Student: I want to learn what makes a nanobody better against a DUF1735 domain-containing protein from Chitinophaga, starting from two sequences.
Target: MKTISLIFAMLSAGIFFSSCTKTEEVIIPNKTVFVEITPDMWQLASASGTYQVAIDMPELDAYSSESSSVQVDISFNDGASYEALPQVFGGVTYLYSYGEGTLYLDVQSADGTRPVKLTATALVKIVLIASESR
Starting nanobody: QVQLQESGGGLVQAGGSLRLSCAVSGSISRIYSMDWYRQAPGKQRELVASLFSSGSTEYADSVKGRFTITRDNAKNTVYLQMNSLKPEDTAVYYCHALLKRSPGSPYVDEYWGQGTQVTVSS

Computed backbone of the complex, before any changes:
Amino acid sequence: MKTISLIFAMLSAGIFFSSCTKTEEVIIPNKTVFVEITPDMWQLASASGTYQVAIDMPELDAYSSESSSVQVDISFNDGASYEALPQVFGGVTYLYSYGEGTLYLDVQSADGTRPVKLTATALVKIVLIASESR
Amino acid sequence: QVQLQESGGGLVQAGGSLRLSCAVSGSISRIYSMDWYRQAPGKQRELVASLFSSGSTEYADSVKGRFTITRDNAKNTVYLQMNSLKPEDTAVYYCHALLKRSPGSPYVDEYWGQGTQVTVSS
Repeated sequence: MKTISLIFAMLSAGIFFSSCTKTEEVIIPNKTVFVEITPDMWQLASASGTYQVAIDMPELDAYSSESSSVQVDISFNDGASYEALPQVFGGVTYLYSYGEGTLYLDVQSADGTRPVKLTATALVKIVLIASESR
Repeated sequence: QVQLQESGGGLVQAGGSLRLSCAVSGSISRIYSMDWYRQAPGKQRELVASLFSSGSTEYADSVKGRFTITRDNAKNTVYLQMNSLKPEDTAVYYCHALLKRSPGSPYVDEYWGQGTQVTVSS
């Protein structure tokens, strides 16, 4: 007799279900740090065969240095475009490594046989990508 | 210390024009870029225009040919000239800057303004 009741119940359930599935997502943004690297900041690192910059990174604490991944991008045009590291481009190998409190950038020739000294100022973008262990 | 302040928003009819201003105050060492973003209700914030320290510019495809970003270096002010406005341009417009923190620091920080409302009526 009351087919309207079934339609009403289905509409109510559909509305409630849609609201519950979409509005509860929590987004936690990753941290981004920008750093200017001038030519005079590069130091010869004989053990690695590179020119190296050590960047103080207080954002890389004991927890985040173990649980986060780090992506590094480099710009030679004040941030208009970036090259994602690690990469070889323009005859240069660009590398990075990190630990608690410090990120290292290293550059050498494309074939890795000699250090290369950069002469241009770079803008470096560092993204800490948060993660949970399984 | 560093503050960005937008102005020039308001209500305008479709086809009209507005010029937004963003003034940078405080201690400034080096400006890498000054940019305009916008956010319409229910949408994510999107880049509209960028002006880099080199003088080069970039625009979102949706505004190319209608919007022009310019800078007055003496006033540390960037402008967004918005012509041929459409209802789809209705949003809060935010100034954004990428500035070196200080001469002795390698850090470069992002700064955001409070936003200015632009409403384009049909």

Tutor: Number each chain sequentially from its first residue as shown; these are not standard antibody numbers. All the structures and binding outcomes we discuss come from a computer model's judgement of the interface, and nothing here has been measured.

Student: Where does the nanobody sit?

Tutor: Mostly along a target strand, T32 to E36, with L123 on another strand beside it and two loops, M57 to E59 and N77 to A80, at the edges. The surface mixes greasy residues (F34, V35, L123) with acidic ones (E36, D56, E59, D78).

From CDR1, the binder's R30 forms salt bridges with the target's E36 and D78, while Y32 hydrogen-bonds to E36 and packs against E36, D78 and L123. From CDR2, F52 covers G79 and A80, and S53 hydrogen-bonds to D78. CDR3 supplies the rest: L98 and E110 lie against F34, K100 pairs with E36, P106 and Y107 pack on V35, and V108 sits on F34 and L123. The backbones of P106 and V108 also hydrogen-bond to the backbones of E36 and F34.

Student: Start with V108A, then. The binder's V108 packs on the target's F34 and L123 and has that backbone hydrogen bond with F34. Relative to the parent sequence, would the mutation be expected to raise or lower predicted binding?

Tutor: Lower it, most likely, and by a large margin, so the parent sequence keeps V108. The model gives no trustworthy placement for A108, so there are no new contacts to read. A plausible reason is that alanine is smaller and offers less greasy surface to F34 and L123.

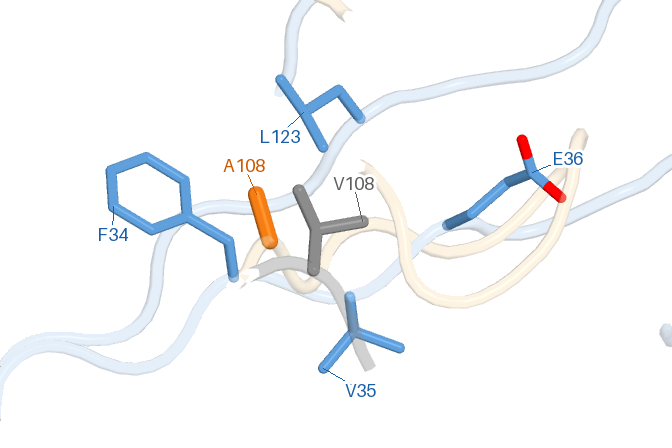
V108A, with the old side chain in gray, the new one in orange and the target's F34, V35, E36 and L123 in blue; the variant is laid onto the earlier design's pose. Throughout, dashed lines are the polar contacts of just the one model drawn; a bond that most other predictions lack is treated as absent in the text.

Student: Next is K100R. K100 packs on the target's E36 and forms a salt bridge with it. Is the variant likely to gain or lose affinity?

Tutor: Likely to lose affinity, again heavily, so K100 stays. No reliable pose comes with R100. Arginine has the same positive charge, so charge alone can't account for the prediction, and the contacts don't show what does.

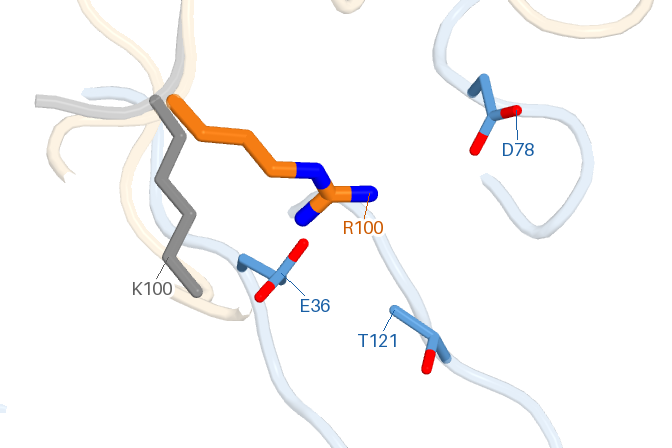
K100R laid onto the earlier design's pose, with the target's E36, D78 and T121.

Student: I only have budget for variants that are predicted to improve binding. F52 packs on the target's G79 and A80. Does F52Y qualify?

Tutor: It doesn't; predicted binding is flat, and the parent sequence keeps F52. Y52 packs on the same two residues. The ring is probably what counts here, with the added hydroxyl finding no new partner.

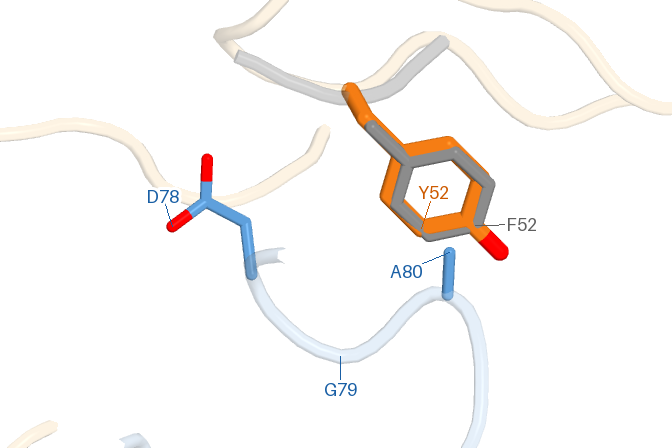
F52Y beside the target's D78, G79 and A80.

Student: Now a design with three mutations at once: Y32D, F52L and S54N. Y32 hydrogen-bonds to the target's E36 and packs on E36, D78 and L123; F52 covers G79 and A80; S54 only grazes D78. Would this set be expected to disrupt binding to the target?

Tutor: Yes, binding is predicted to be badly disrupted, and none of the three is carried forward. The model can't place the new residues with confidence. Y32D would bring a negative charge near the acidic E36 and D78, which may hurt, but the three changes arrive together, so the blame can't be divided.

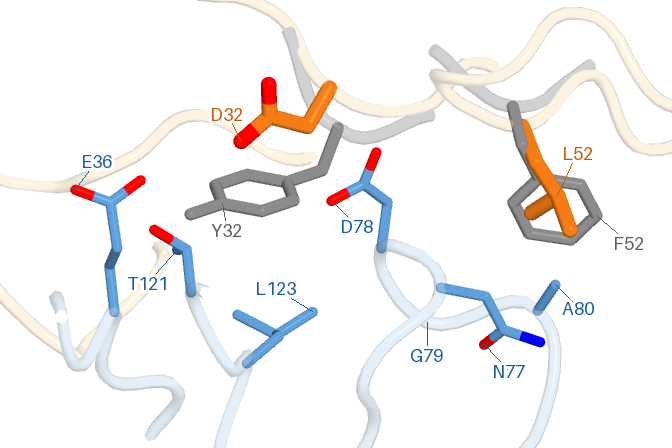
Y32D and F52L laid onto the earlier design's pose, with the target's E36, N77, D78, G79, A80, T121 and L123.

Student: Back to V108, on the target's F34 and L123, this time as V108F. Would that be expected to raise or lower predicted binding relative to the parent sequence?

Tutor: Lower it, most likely, and steeply; V108 stays. F108 has no dependable pose. Since the smaller alanine also fares badly, the likely reading is that this spot wants a side chain of about valine's size.

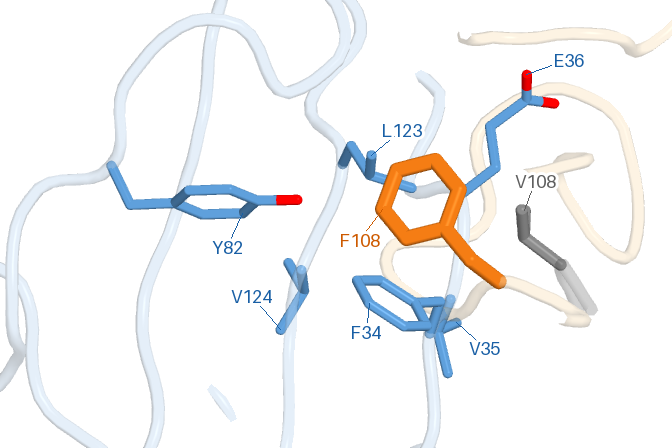
V108F laid onto the earlier design's pose, with the target's F34, V35, E36, Y82, L123 and V124.

Student: Y107F removes just a hydroxyl. Y107 packs on the target's V35, and its side chain hydrogen-bonds to the backbone of the target's D56. Is the variant likely to gain or lose affinity?

Tutor: It is likely to lose affinity, by a wide margin, so the parent sequence keeps Y107. The model offers no pose for F107 that we can lean on. Phenylalanine keeps the ring but can't make the side-chain hydrogen bond to D56, and that loss is the likely reason.

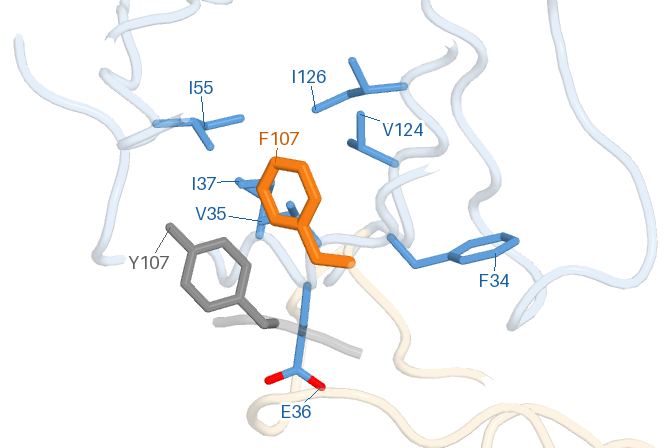
Y107F laid onto the earlier design's pose, with the target's F34, V35, E36, I37, I55, V124 and I126.

Student: With the same budget in mind, does L98N qualify? L98 packs on the target's F34.

Tutor: It doesn't; predicted binding goes down sharply, and L98 remains. The contacts of N98 can't be read with any certainty. Asparagine is polar, so it probably makes a poor partner for the greasy F34.

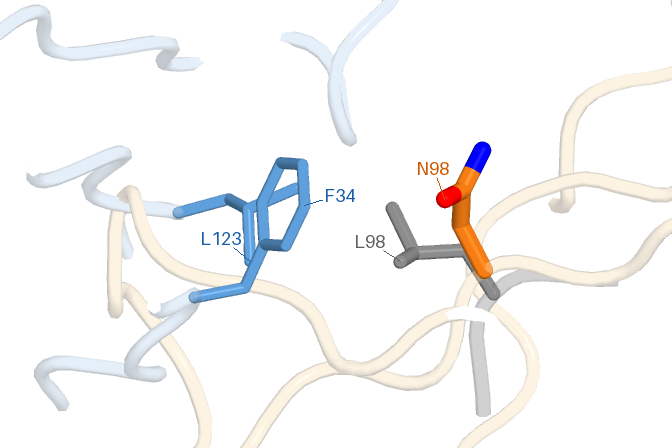
L98N laid onto the earlier design's pose, with the target's F34 and L123.

Student: Then what about L98F, which stays greasy at that spot on F34? Would it be expected to disrupt binding?

Tutor: Yes, a large predicted loss, so L98 stays once more. F98 isn't placed reliably either. Greasiness alone is evidently not enough here; phenylalanine's bulk may be the problem.

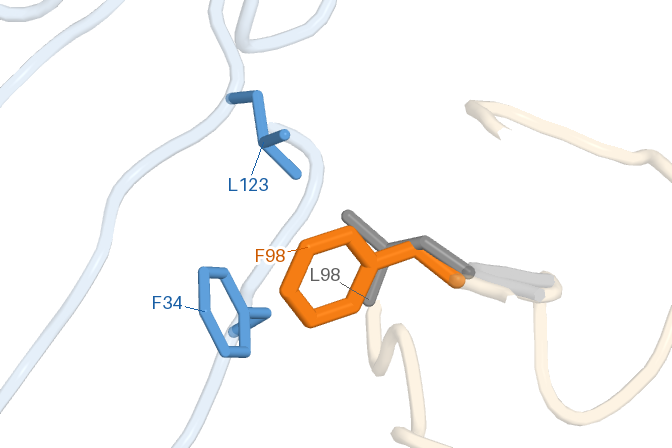
L98F beside the target's F34 and L123.

Student: E58N is in CDR2, where E58 has no steady contact with the target. Would you expect it to raise or lower predicted binding?

Tutor: Raise it, most likely, by a plain step. N58 joins the parent sequence, and later designs build on it. Yet N58 has no steady contact with the target either, so the contacts don't explain the gain. The mutation does remove a negative charge from a binder that faces several acidic residues, which might help, but that is only a guess.

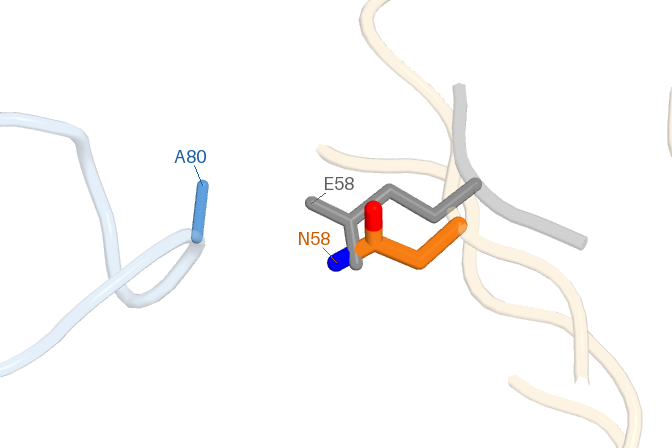
E58N near the target's A80.

Student: On that new parent sequence, Y32 still touches the target's E36, D78 and L123. Y32K would put a positive charge near the two acids. Is it likely to gain or lose affinity?

Tutor: Likely to lose affinity, and by a lot; Y32 stays. No pose for K32 is firm enough to interpret. A charge that should suit E36 and D78 doesn't rescue the design, so the lost aromatic ring probably matters more.

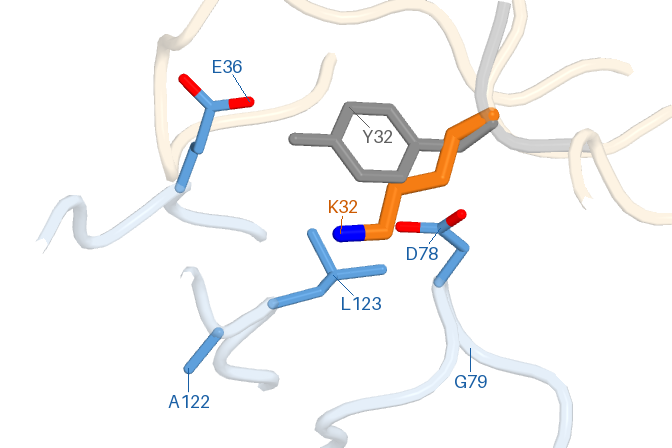
Y32K laid onto the earlier design's pose, with the target's E36, D78, G79, A122 and L123.

Student: Another triple: R30K, S56D and Y107R. R30 forms salt bridges with the target's E36 and D78, S56 only brushes A80, and Y107 packs on V35 and hydrogen-bonds to the backbone of the target's D56. Does it qualify for my budget?

Tutor: It qualifies; predicted binding goes up plainly, and all three mutations enter the parent sequence. K30 keeps the salt bridge with D78 but not the one with E36. The binder's new D56 packs on A80. R107 still hydrogen-bonds to the backbone of the target's D56, packs on V33 instead of V35, and adds a salt bridge with E59. That added charge pairing is a likely contributor, but no design tests these mutations singly, so none can claim the gain.

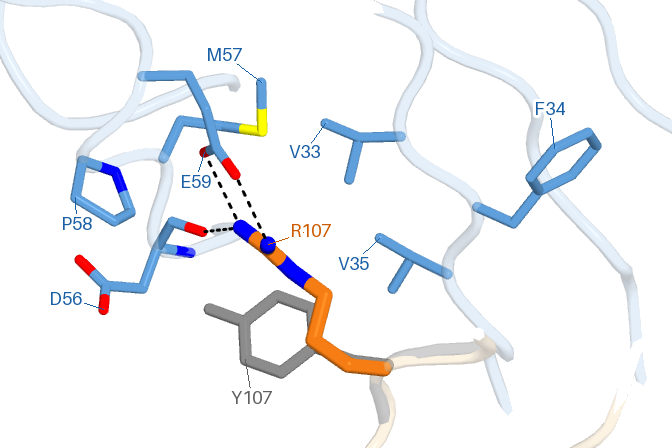
Y107R, one of the three mutations, with the target's V33, F34, V35, D56, M57, P58 and E59.

Student: S53T adds one methyl group to a residue that hydrogen-bonds to the target's D78. Is it expected to disrupt binding?

Tutor: Yes, binding is predicted to be weaker, though the drop is smaller than the collapses we've seen, and S53 stays. T53 loses the hydrogen bond and has only slight contact with D78. K30 picks up a salt bridge with E36, which doesn't seem to make up for it. Threonine still has a hydroxyl, so the extra bulk is the likelier culprit.

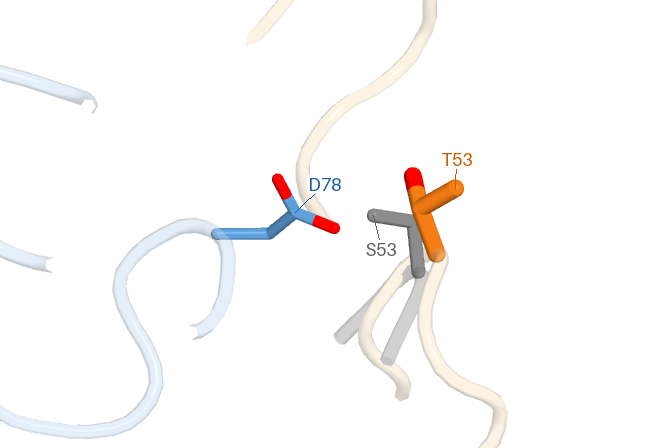
S53T beside the target's D78.

Student: And the same change next door, S54T? S54 lightly touches the target's N77, D78 and A80. Is predicted binding up or down, relative to the parent sequence?

Tutor: Up, most likely, by a plain margin, so T54 joins the parent sequence. It now packs on N77 and D78. The added methyl group probably gives this edge position more surface to bury.

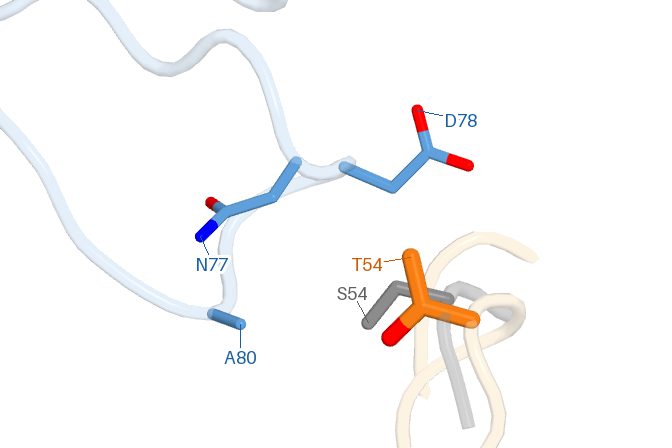
S54T with the target's N77, D78 and A80.

Student: F52 still packs on the target's G79 and A80, but its surroundings have changed. Is F52Y likely to gain or lose affinity on this parent sequence?

Tutor: Likely neither; affinity is predicted to hold, and F52 stays. Y52 again packs on G79 and A80. Both backgrounds suggest that either aromatic ring serves here.

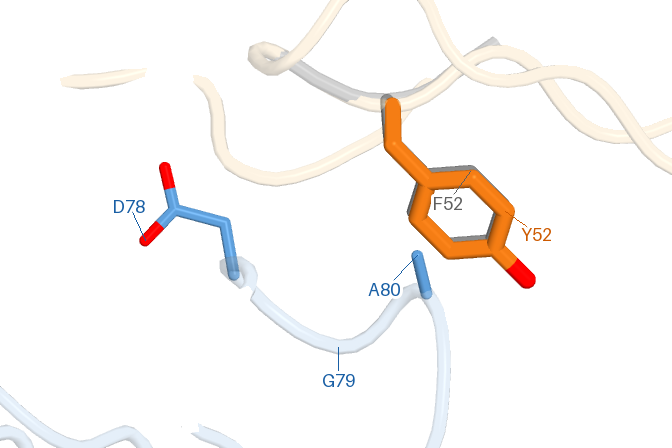
F52Y on the updated parent sequence, with the target's D78, G79 and A80.

Student: L98I swaps one greasy side chain for another of the same size, against the target's F34. Does it earn a place in the budget?

Tutor: It doesn't; predicted binding falls a long way, and L98 stays. I98 has no credible pose. Size and greasiness are both matched, so the different branching may be what fails to suit F34.

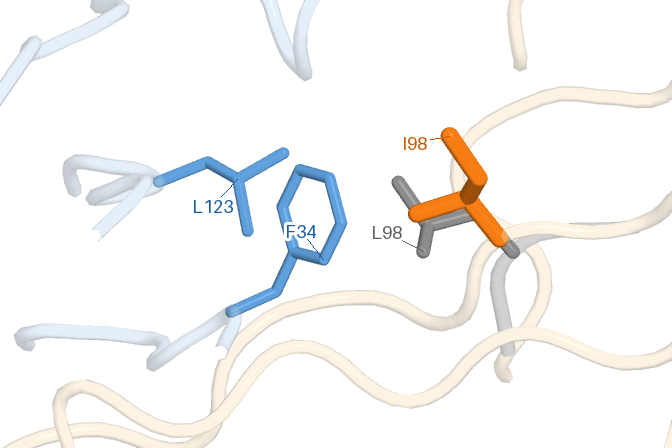
L98I laid onto the earlier design's pose, with the target's F34 and L123.

Student: Y32F keeps the ring but drops the hydroxyl. Y32 hydrogen-bonds to the target's E36 and packs on E36, D78 and L123. Would the mutation be expected to disrupt binding?

Tutor: No, predicted binding looks undisturbed, neither better nor worse, so the parent sequence keeps Y32. F32 loses the hydrogen bond but packs on the same three residues. Elsewhere, K30 gains a salt bridge with E36 and V108 packs on V35 and E36, while T54 lets go of D78. The ring seems to be the essential part, and the new contacts may offset the lost hydrogen bond.

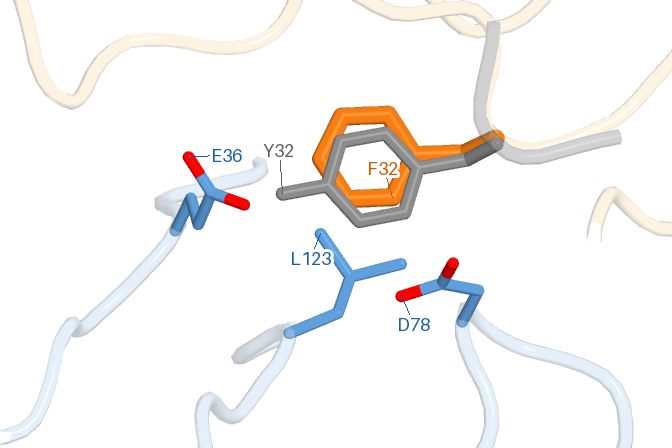
Y32F with the target's E36, D78 and L123.

Student: That completes the set. Which design stands at the end?

Tutor: The parent sequence carrying R30K, S54T, S56D, E58N and Y107R. It is predicted to bind far better than the starting nanobody, though whether it binds at all is unknown.
Final nanobody: QVQLQESGGGLVQAGGSLRLSCAVSGSISKIYSMDWYRQAPGKQRELVASLFSTGDTNYADSVKGRFTITRDNAKNTVYLQMNSLKPEDTAVYYCHALLKRSPGSPRVDEYWGQGTQVTVSS

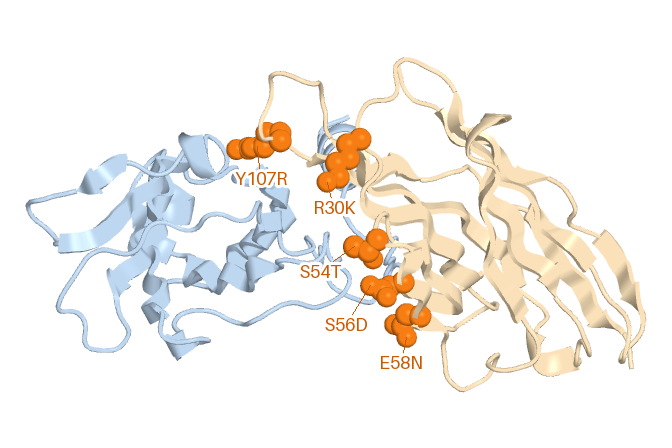
The whole final complex, with the target in pale blue, the binder in pale orange and the side chains that differ from the start as orange spheres.

Student: So what does this target want from a binder?

Tutor: The predictions favor a well-fitted greasy core in CDR3. Keep leucine at 98, against the target's F34: asparagine, phenylalanine and isoleucine all fail there. Keep valine at 108, against F34 and L123, because both a smaller and a larger side chain fail. Keep lysine at 100 for E36; even arginine does badly.

In CDR1 and CDR2, they favor an aromatic ring at 32, where phenylalanine matches tyrosine but lysine fails, and one at 52, where phenylalanine and tyrosine are equivalent. Aspartate at 32 and leucine at 52 appear only in the failed triple, so the case against each is weaker. Small serine suits 53, while threonine does better than serine at 54.

At 107, the side chain should reach the backbone of the target's D56. Phenylalanine can't and fails; arginine can, and also meets E59, though its benefit is untested apart from R30K and S56D. Asparagine is favored over glutamate at 58, for reasons the contacts don't reveal.

Above all, avoid assuming that a similar residue is a safe one. In these predictions, K100R and L98I cost as dearly as far more drastic changes.